Changing a minibinder against a DUF177 domain-containing protein

The target is a DUF177 domain-containing protein.

Target sequence: MSNRDEFIVPLREAAQSDWVRDLSVDDAFFADSEQSEVLGGHLCVQVRVHRNAGDTYSIRFRGEGQVSVPCDRCLRPVQLPVAFDETVQVGYDDNDSADADLIVIPFSQVNFDVSWELMESLLLNLPTQRVHRRSECDADMLDRFSAEEDSADDEA

Starting binder sequence: MSEEEKAENGELMAELRLIVIEFVEEYDESSDGDDDDEEEEELYEKSKKRQKEVFERFPGLSHLRKFLFRVNRRLFFKLIAQIRARRQ

Structure prediction before any mutation:
Amino acid sequence: MSNRDEFIVPLREAAQSDWVRDLSVDDAFFADSEQSEVLGGHLCVQVRVHRNAGDTYSIRFRGEGQVSVPCDRCLRPVQLPVAFDETVQVGYDDNDSADADLIVIPFSQVNFDVSWELMESLLLNLPTQRVHRRSECDADMLDRFSAEEDSADDEA
Amino acid sequence: MSEEEKAENGELMAELRLIVIEFVEEYDESSDGDDDDEEEEELYEKSKKRQKEVFERFPGLSHLRKFLFRVNRRLFFKLIAQIRARRQ
Repeated sequence: MSNRDEFIVPLREAAQSDWVRDLSVDDAFFADSEQSEVLGGHLCVQVRVHRNAGDTYSIRFRGEGQVSVPCDRCLRPVQLPVAFDETVQVGYDDNDSADADLIVIPFSQVNFDVSWELMESLLLNLPTQRVHRRSECDADMLDRFSAEEDSADDEA
Repeated sequence: MSEEEKAENGELMAELRLIVIEFVEEYDESSDGDDDDEEEEELYEKSKKRQKEVFERFPGLSHLRKFLFRVNRRLFFKLIAQIRARRQ
């Protein structure tokens, strides 16, 4: 999904310390992604890696910011605040878990690209109905109508 | 990614999300809140079968299969949990 090095986590190295990285997720991240529901945004995301007992890893994505998505009501882009705190589990391919949520990677793989799971965490925390607040849709209609009437309304 | 591929990507993601919502609404209509986990999993498997049928119409997007099924599985069970919490 992403070819930015800042999204690459050296899992075994991270396990030797409490590995933490602060990421800025911006319009370029979304433009490079393999999805088209999120048009753009600006978020601060903290990624934290912790080694579990049994040689699995917890990767925690804690983020907040704003994203742009198509409004379901008026079809113009809408800015939505988003905040998330999601954790995923990663294990190697000799893990016998049947857990569908366990991310399995080859034992030989040193680095893990978190871009997919970051995008997943973001998407899970967007509403299923994505709309402007009522006043924001009304303002867009007034702008299309020309601003002549808006100047008069300031006197009221 | 080309503009055509972006449009197909958006169409696929929206159709899969709508399928999930449809099946969750079926759950909401057919139970009074104390369904067992086997019924929820069976309903999810029906949803997944329909998602696979939609996905076949987008062969150029096969690299998204793992990602999209994972996201939509988590969405399905998140919505089910919200319904169960509302019914208490």

All structures and binding outcomes here are computed predictions, unconfirmed by measurement.

Round 1. Problem: Summarise the predicted effect of R74->I on binding. Solution: Greatly reduced binding. On the binder's third helix, R74 forms salt bridges with target E86 and E120 and rests against L124. Isoleucine is short, branched and uncharged, so it cannot pair with either acid, and the variant has no reliably modelled position on the target. The starting design remains the running best.

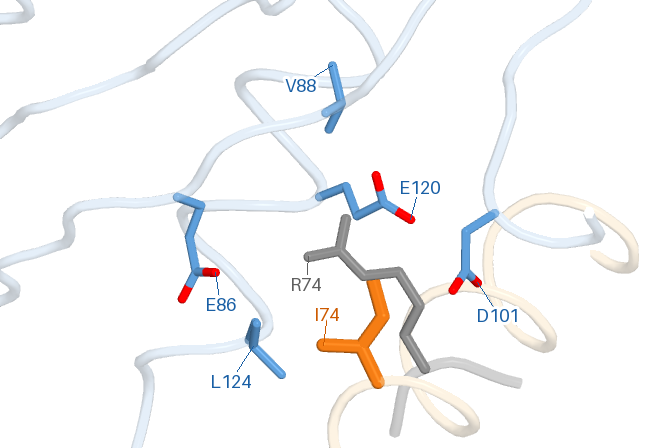
R74->I with target E86, V88, D101, E120 and L124, showing the old side chain in gray, the new one in orange and target residues in blue. Each close-up shows one of several predicted models, with close polar atoms joined by dashes; a bond that most other predictions lack is treated as absent in the text.

Round 2. Problem: Is R70->D expected to harm binding? Solution: Yes, it is likely harmful. Binder R70, also on helix 3, lies against target I103 and forms a salt bridge with E120. Aspartate only grazes E120 and carries the same negative charge, which probably explains the loss. Binder K78 gains a hydrogen bond to target N125, but that does not make up the difference, and the change is dropped.

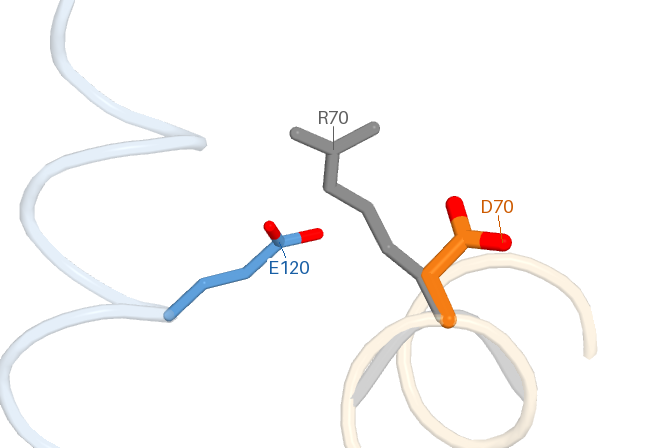
R70->D with target E120, the old binder superimposed on the new pose.

Round 3. Problem: A quick check on binder L75->F: predicted gain, loss or wash? Solution: Loss. This helix 3 leucine skims target L124 and T128, whereas phenylalanine sits firmly against T128. Binder R73 gains a salt bridge to target D101, and binder K78 links to target E86 and N125, but binder R17 loses its hydrogen bond to the T128 backbone. The larger ring may disturb that bond, though the contacts do not clearly explain the result. Leucine stays.

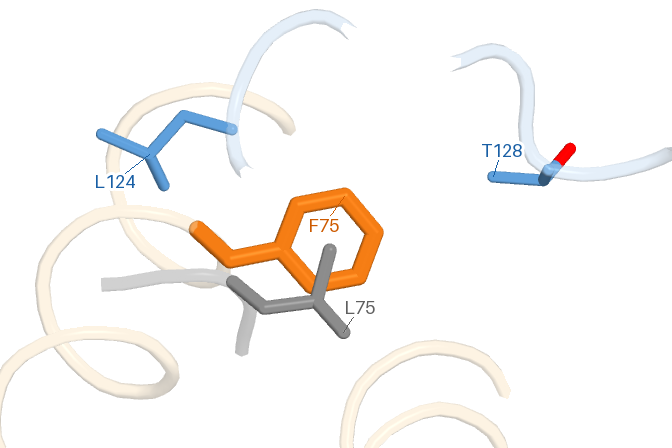
Binder L75->F with target L124 and T128.

Round 4. Problem: Which is predicted to bind more tightly, the R74->A variant or the running best? Solution: The running best. Alanine keeps contact with target L124 but gives up the salt bridges to E86 and E120, and binder R70 no longer lies snugly against E120. The penalty is smaller than with isoleucine, yet both results suggest that this position needs arginine's reach and positive charge. R74 stays.

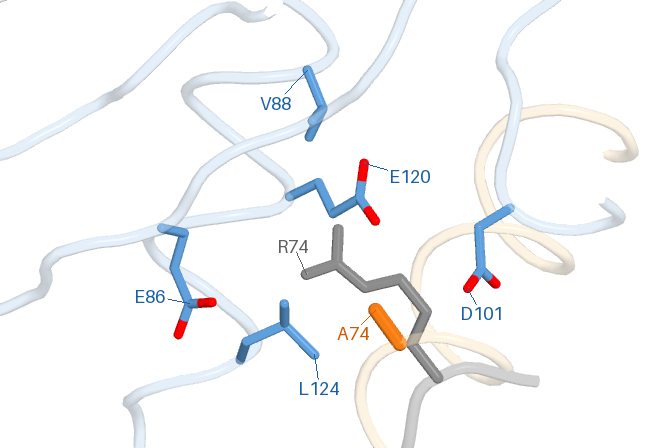
R74->A with target E86, V88, D101, E120 and L124.

Round 5. Problem: Would H63->D be a gain or a loss for predicted binding? Solution: A gain. Binder H63, on helix 3, leans on target E34, while aspartate makes no lasting contact with the target. Two hydrogen bonds appear elsewhere, from the binder's G10 backbone to target S36 and from binder K78 to target N125. Releasing E34 may let the binder settle differently, so the benefit looks indirect. H63->D is carried forward.

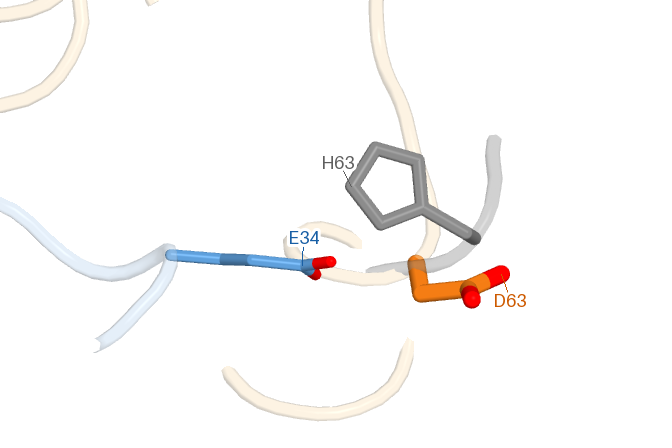
H63->D with target E34.

Round 6. Problem: Summarise what L18->F is predicted to do to binding. Solution: Enhanced binding. On the binder's first helix, L18 has no steady partner in the target, whereas phenylalanine just reaches target D72. The larger ring may extend the interface at its edge, although so light a contact is only a partial explanation. L18->F joins H63->D in the running best.

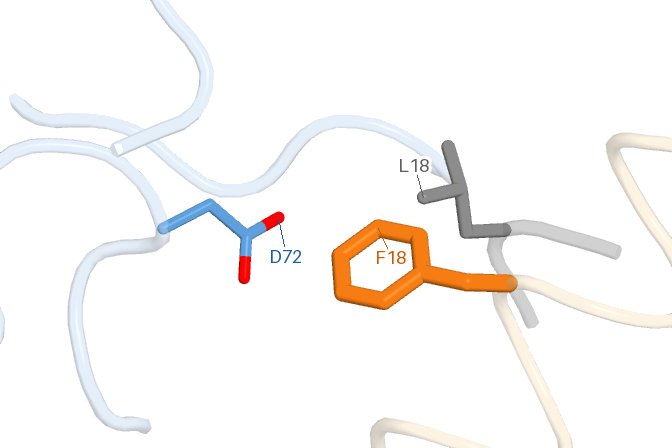
L18->F with target D72.

Round 7. Problem: Is M13->G predicted to be harmful to binding? Solution: Yes, severely. Binder M13, on helix 1, nestles against Q35 and E37 in a target loop. With glycine there, no dependable pose emerges. Glycine has no side chain to fill that space and also tends to loosen helices, and either effect could contribute. The running best keeps M13.

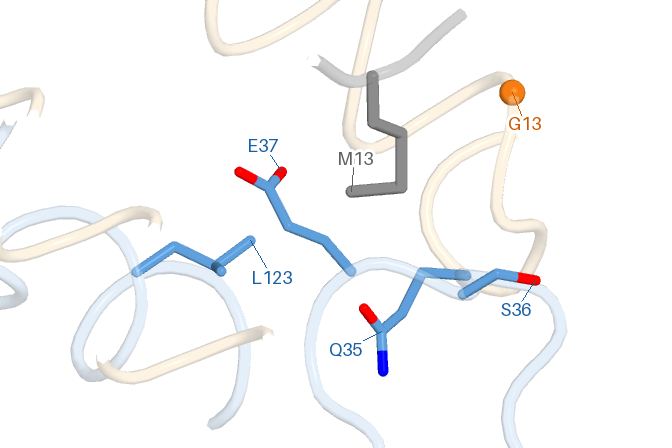
M13->G laid onto the earlier design's pose, with target Q35, S36, E37 and L123.

Round 8. Problem: A quick check on M13->G + L68->Y: predicted gain, loss or wash? Solution: Wash. Binder G13 only brushes target E37, as does Y68 on helix 3, where leucine had no stable contact. Binder M1 and N9 both lose their hold on target E34. Since M13->G alone does far worse on the same background, tyrosine appears to compensate, perhaps by occupying some of the space methionine leaves. The pair offers no net advantage and is not kept.

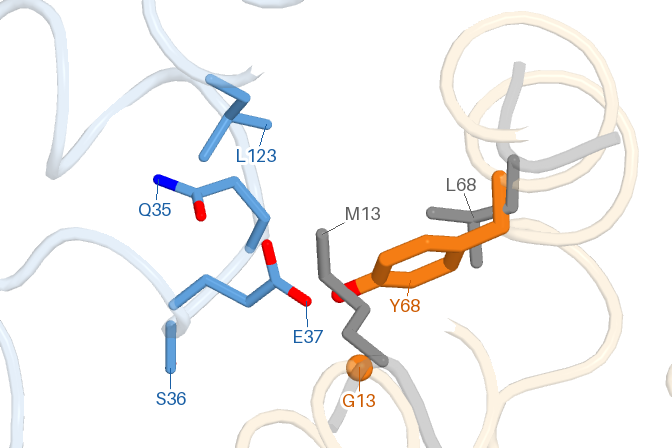
M13->G + L68->Y with target Q35, S36, E37 and L123.

Round 9. Problem: Would N9->S + A14->R be a gain or a loss for modelled binding? Solution: A gain. Both changes lie on helix 1. Binder N9 hydrogen bonds to the backbone of target E34, while the shorter serine bonds to both the backbone and the side chain of target S36. Unlike alanine, R14 lightly touches target D72 and L75, bringing a positive charge near an acid. Either change could be responsible, as neither is tried alone. Both enter the running best.

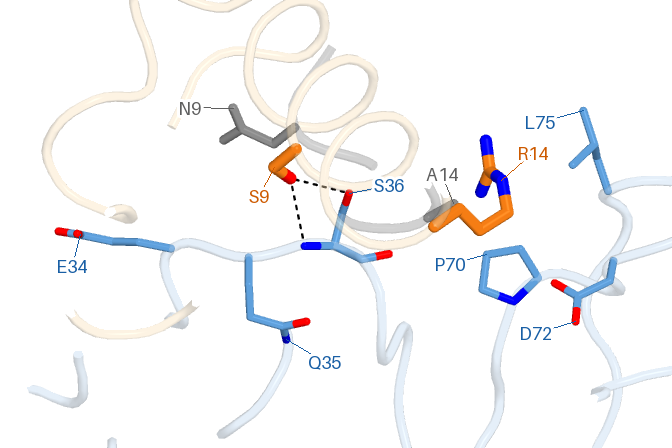
N9->S + A14->R with target E34, Q35, S36, P70, D72 and L75.

Round 10. Problem: Summarise the predicted consequence of M13->G now that the binder has S9 and R14. Solution: Greatly reduced binding. Binder M13 still rests on target Q35 and E37 in the running best, and removing its side chain again leaves the binder's placement uncertain. Its new neighbours on helix 1 evidently cannot stand in for it. The change is discarded.

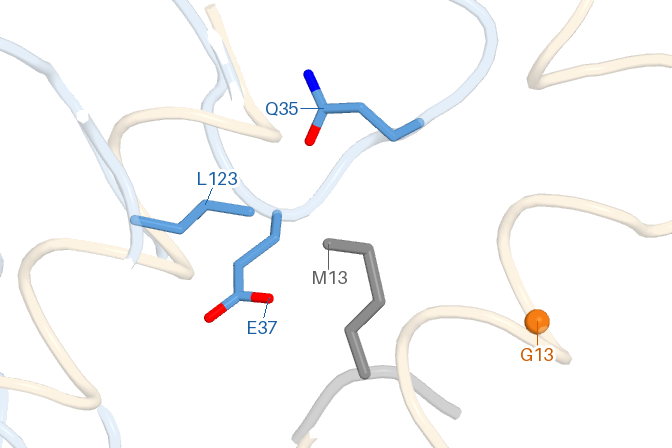
M13->G laid onto the earlier design's pose, with target Q35, E37 and L123.

Round 11. Problem: Is binder D34->E expected to harm binding? Solution: No, it is likely neutral. This position lies in a binder loop, and neither residue keeps contact with the target. Glutamate preserves the negative charge and adds only a little length, so the interface presumably sees no difference. The running best is unchanged.

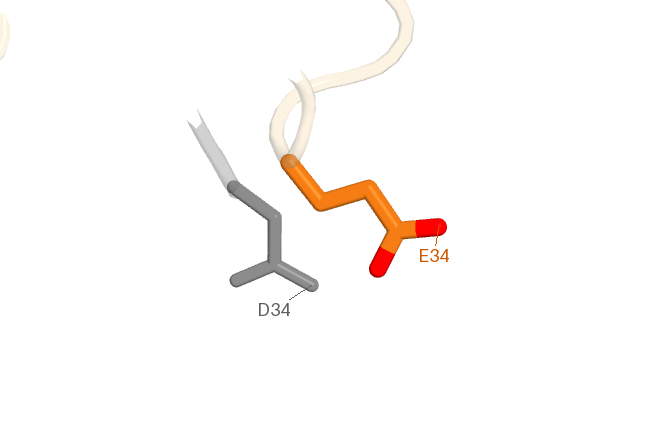
Binder D34->E, with no target residue close enough to draw.

Round 12. Problem: A quick check on K46->E: predicted gain, loss or wash? Solution: Wash. The change reverses a charge on the binder's second helix, where neither lysine nor glutamate engages the target. Binder R73 picks up a contact with target A100, to no evident benefit. Charge at this distant position seems to matter little, and K46 stays.

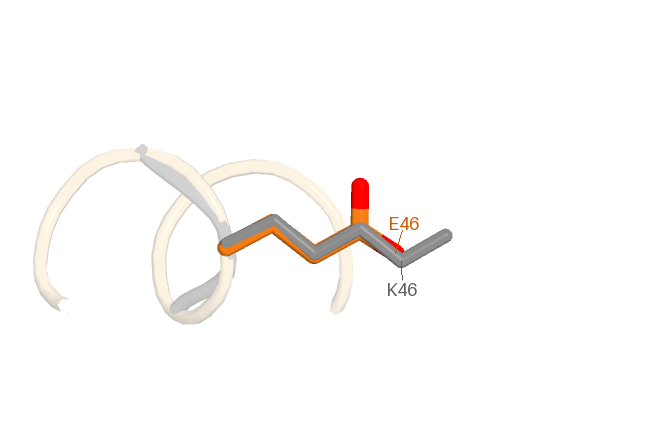
K46->E, with no target residue near enough to show.

Round 13. Problem: Which is expected to bind more tightly, the G10->K variant or the running best? Solution: The running best. On helix 1, binder G10 hydrogen bonds to target S36 through its backbone, while lysine presses against S36 instead. Binder K6 and S9 each lose a hydrogen bond to S36, and binder R70 loses one to the backbone of target D101. A new salt bridge from binder R14 to target D72 does not compensate. Glycine probably allows a close approach that lysine obstructs, and it is retained.

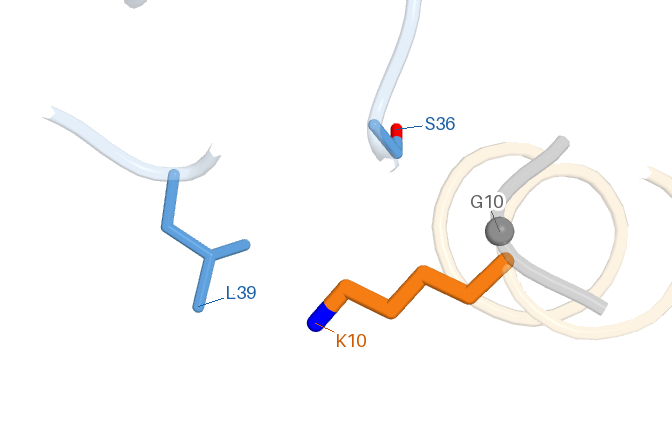
G10->K with target S36 and L39.

Round 14. Problem: Would K52->L be a gain or a loss for predicted binding? Solution: Neither one. Binder position 52, on helix 2, has no persistent target contact before or after the change. A hydrophobic side chain generally helps when it has a surface to bury itself against, and this leucine finds none on the target. The running best keeps K52.

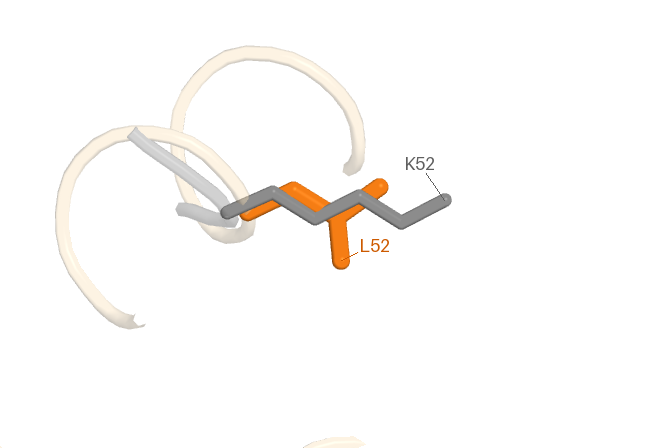
K52->L, with no target residue within drawing range.

Round 15. Problem: Summarise the predicted effect of K6->R + M13->G. Solution: Greatly reduced binding. In the running best, these helix 1 residues meet the same target loop: the K6 backbone bonds to target S36, and M13 lies against target Q35 and E37. The variant cannot be placed with confidence. M13->G alone has a similar result, so arginine provides no apparent rescue, and its own effect is unknown. Neither change is kept.

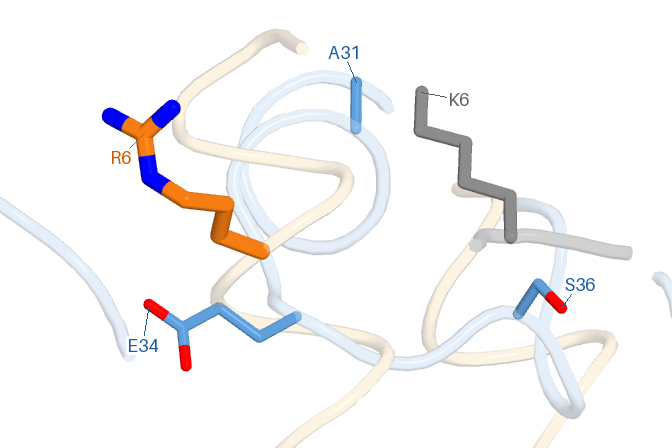
K6->R laid onto the earlier design's pose, with target A31, E34 and S36.

Round 16. Problem: Is G10->K + L68->Y predicted to harm binding? Solution: Yes, it is likely harmful. Binder position 10 trades its backbone bond to target S36 for contact with target P70, and Y68 grazes S36. Binder R14 gains contacts with target D72, and binder L64 with target E34. However, binder K6 and S9 again lose bonds to S36, and binder M13 slips off target Q35. The added bulk may unsettle helix 1 against this loop. Both changes are dropped.

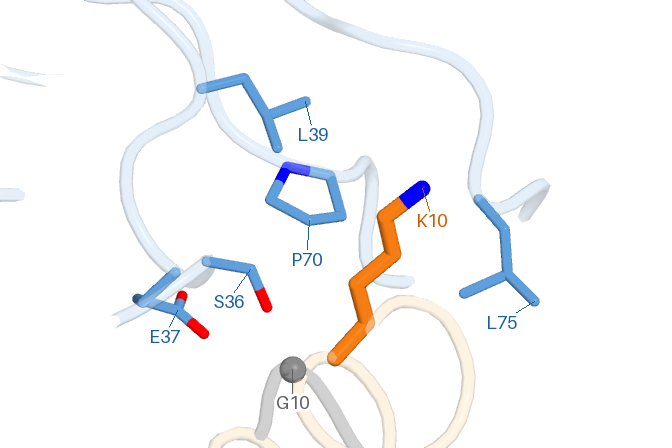
G10->K with target S36, E37, L39, P70 and L75.

Round 17. Problem: A quick check on K48->R + L68->Y: predicted gain, loss or wash? Solution: Loss. Binder position 48, on helix 2, makes no steady target contact either way, while Y68 newly brushes target Q35. Binder M13 loses contact with Q35, binder S9 its bond to the target S36 backbone, and binder V71 its contact with target L123. Tyrosine may crowd this region when M13 is present, though the pairing leaves its separate effect unproven. The running best stands.

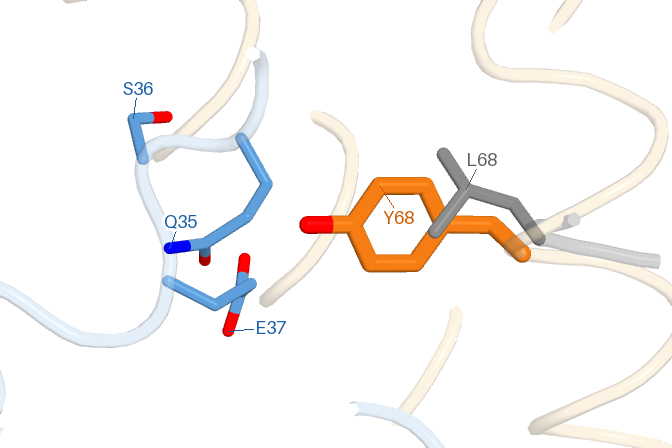
L68->Y with target Q35, S36 and E37.

The best design overall carries N9->S + A14->R + L18->F + H63->D. It is predicted to bind far better than the starting design, and its interface is modelled with confidence.

Final binder sequence: MSEEEKAESGELMRELRFIVIEFVEEYDESSDGDDDDEEEEELYEKSKKRQKEVFERFPGLSDLRKFLFRVNRRLFFKLIAQIRARRQ

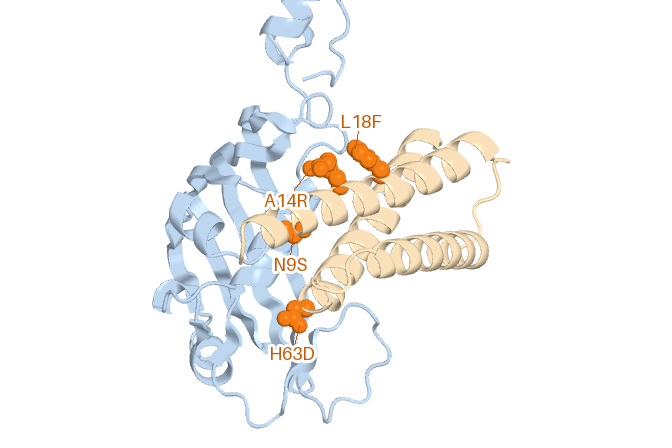
The whole final complex, with the target in pale blue, the binder in pale orange and the side chains that differ from the start as orange spheres.

The predictions favor a binder that meets this target's acidic residues with long, positively charged side chains. On helix 3, R74 pairs with target E86 and E120, and R70 with target E120, and every replacement tried at these two positions lowers predicted binding. Binder R73 and K78 add salt bridges to target D101 and E86, respectively. Alongside them, binder F67 lies against target W116, M119, E120 and L123, with further packing from binder L64, V71 and L79. These positions appear to suit hydrophobic side chains, although no round tests them.

On helix 1, the predictions favor a close fit to the target loop from Q35 to E37: a small hydrogen-bonding serine at position 9, glycine at 10 and the packing of methionine at 13. The evidence for S9 is shared with R14. Further along, binder R17 bridges target E37 and D72, and aromatic F18 rests against D72 in the final model. Back on helix 3, position 63 does better with aspartate than histidine, despite giving up a direct contact.

The predictions argue against removing the charge at binder positions 70 and 74, placing lysine at 10, enlarging L75 to phenylalanine, or cutting M13 back to glycine without compensation. Tyrosine at 68 offsets the missing methionine, but both variants that combine it with M13 fare worse. The single changes away from the interface, at binder positions 34, 46 and 52, leave predicted binding about where it is.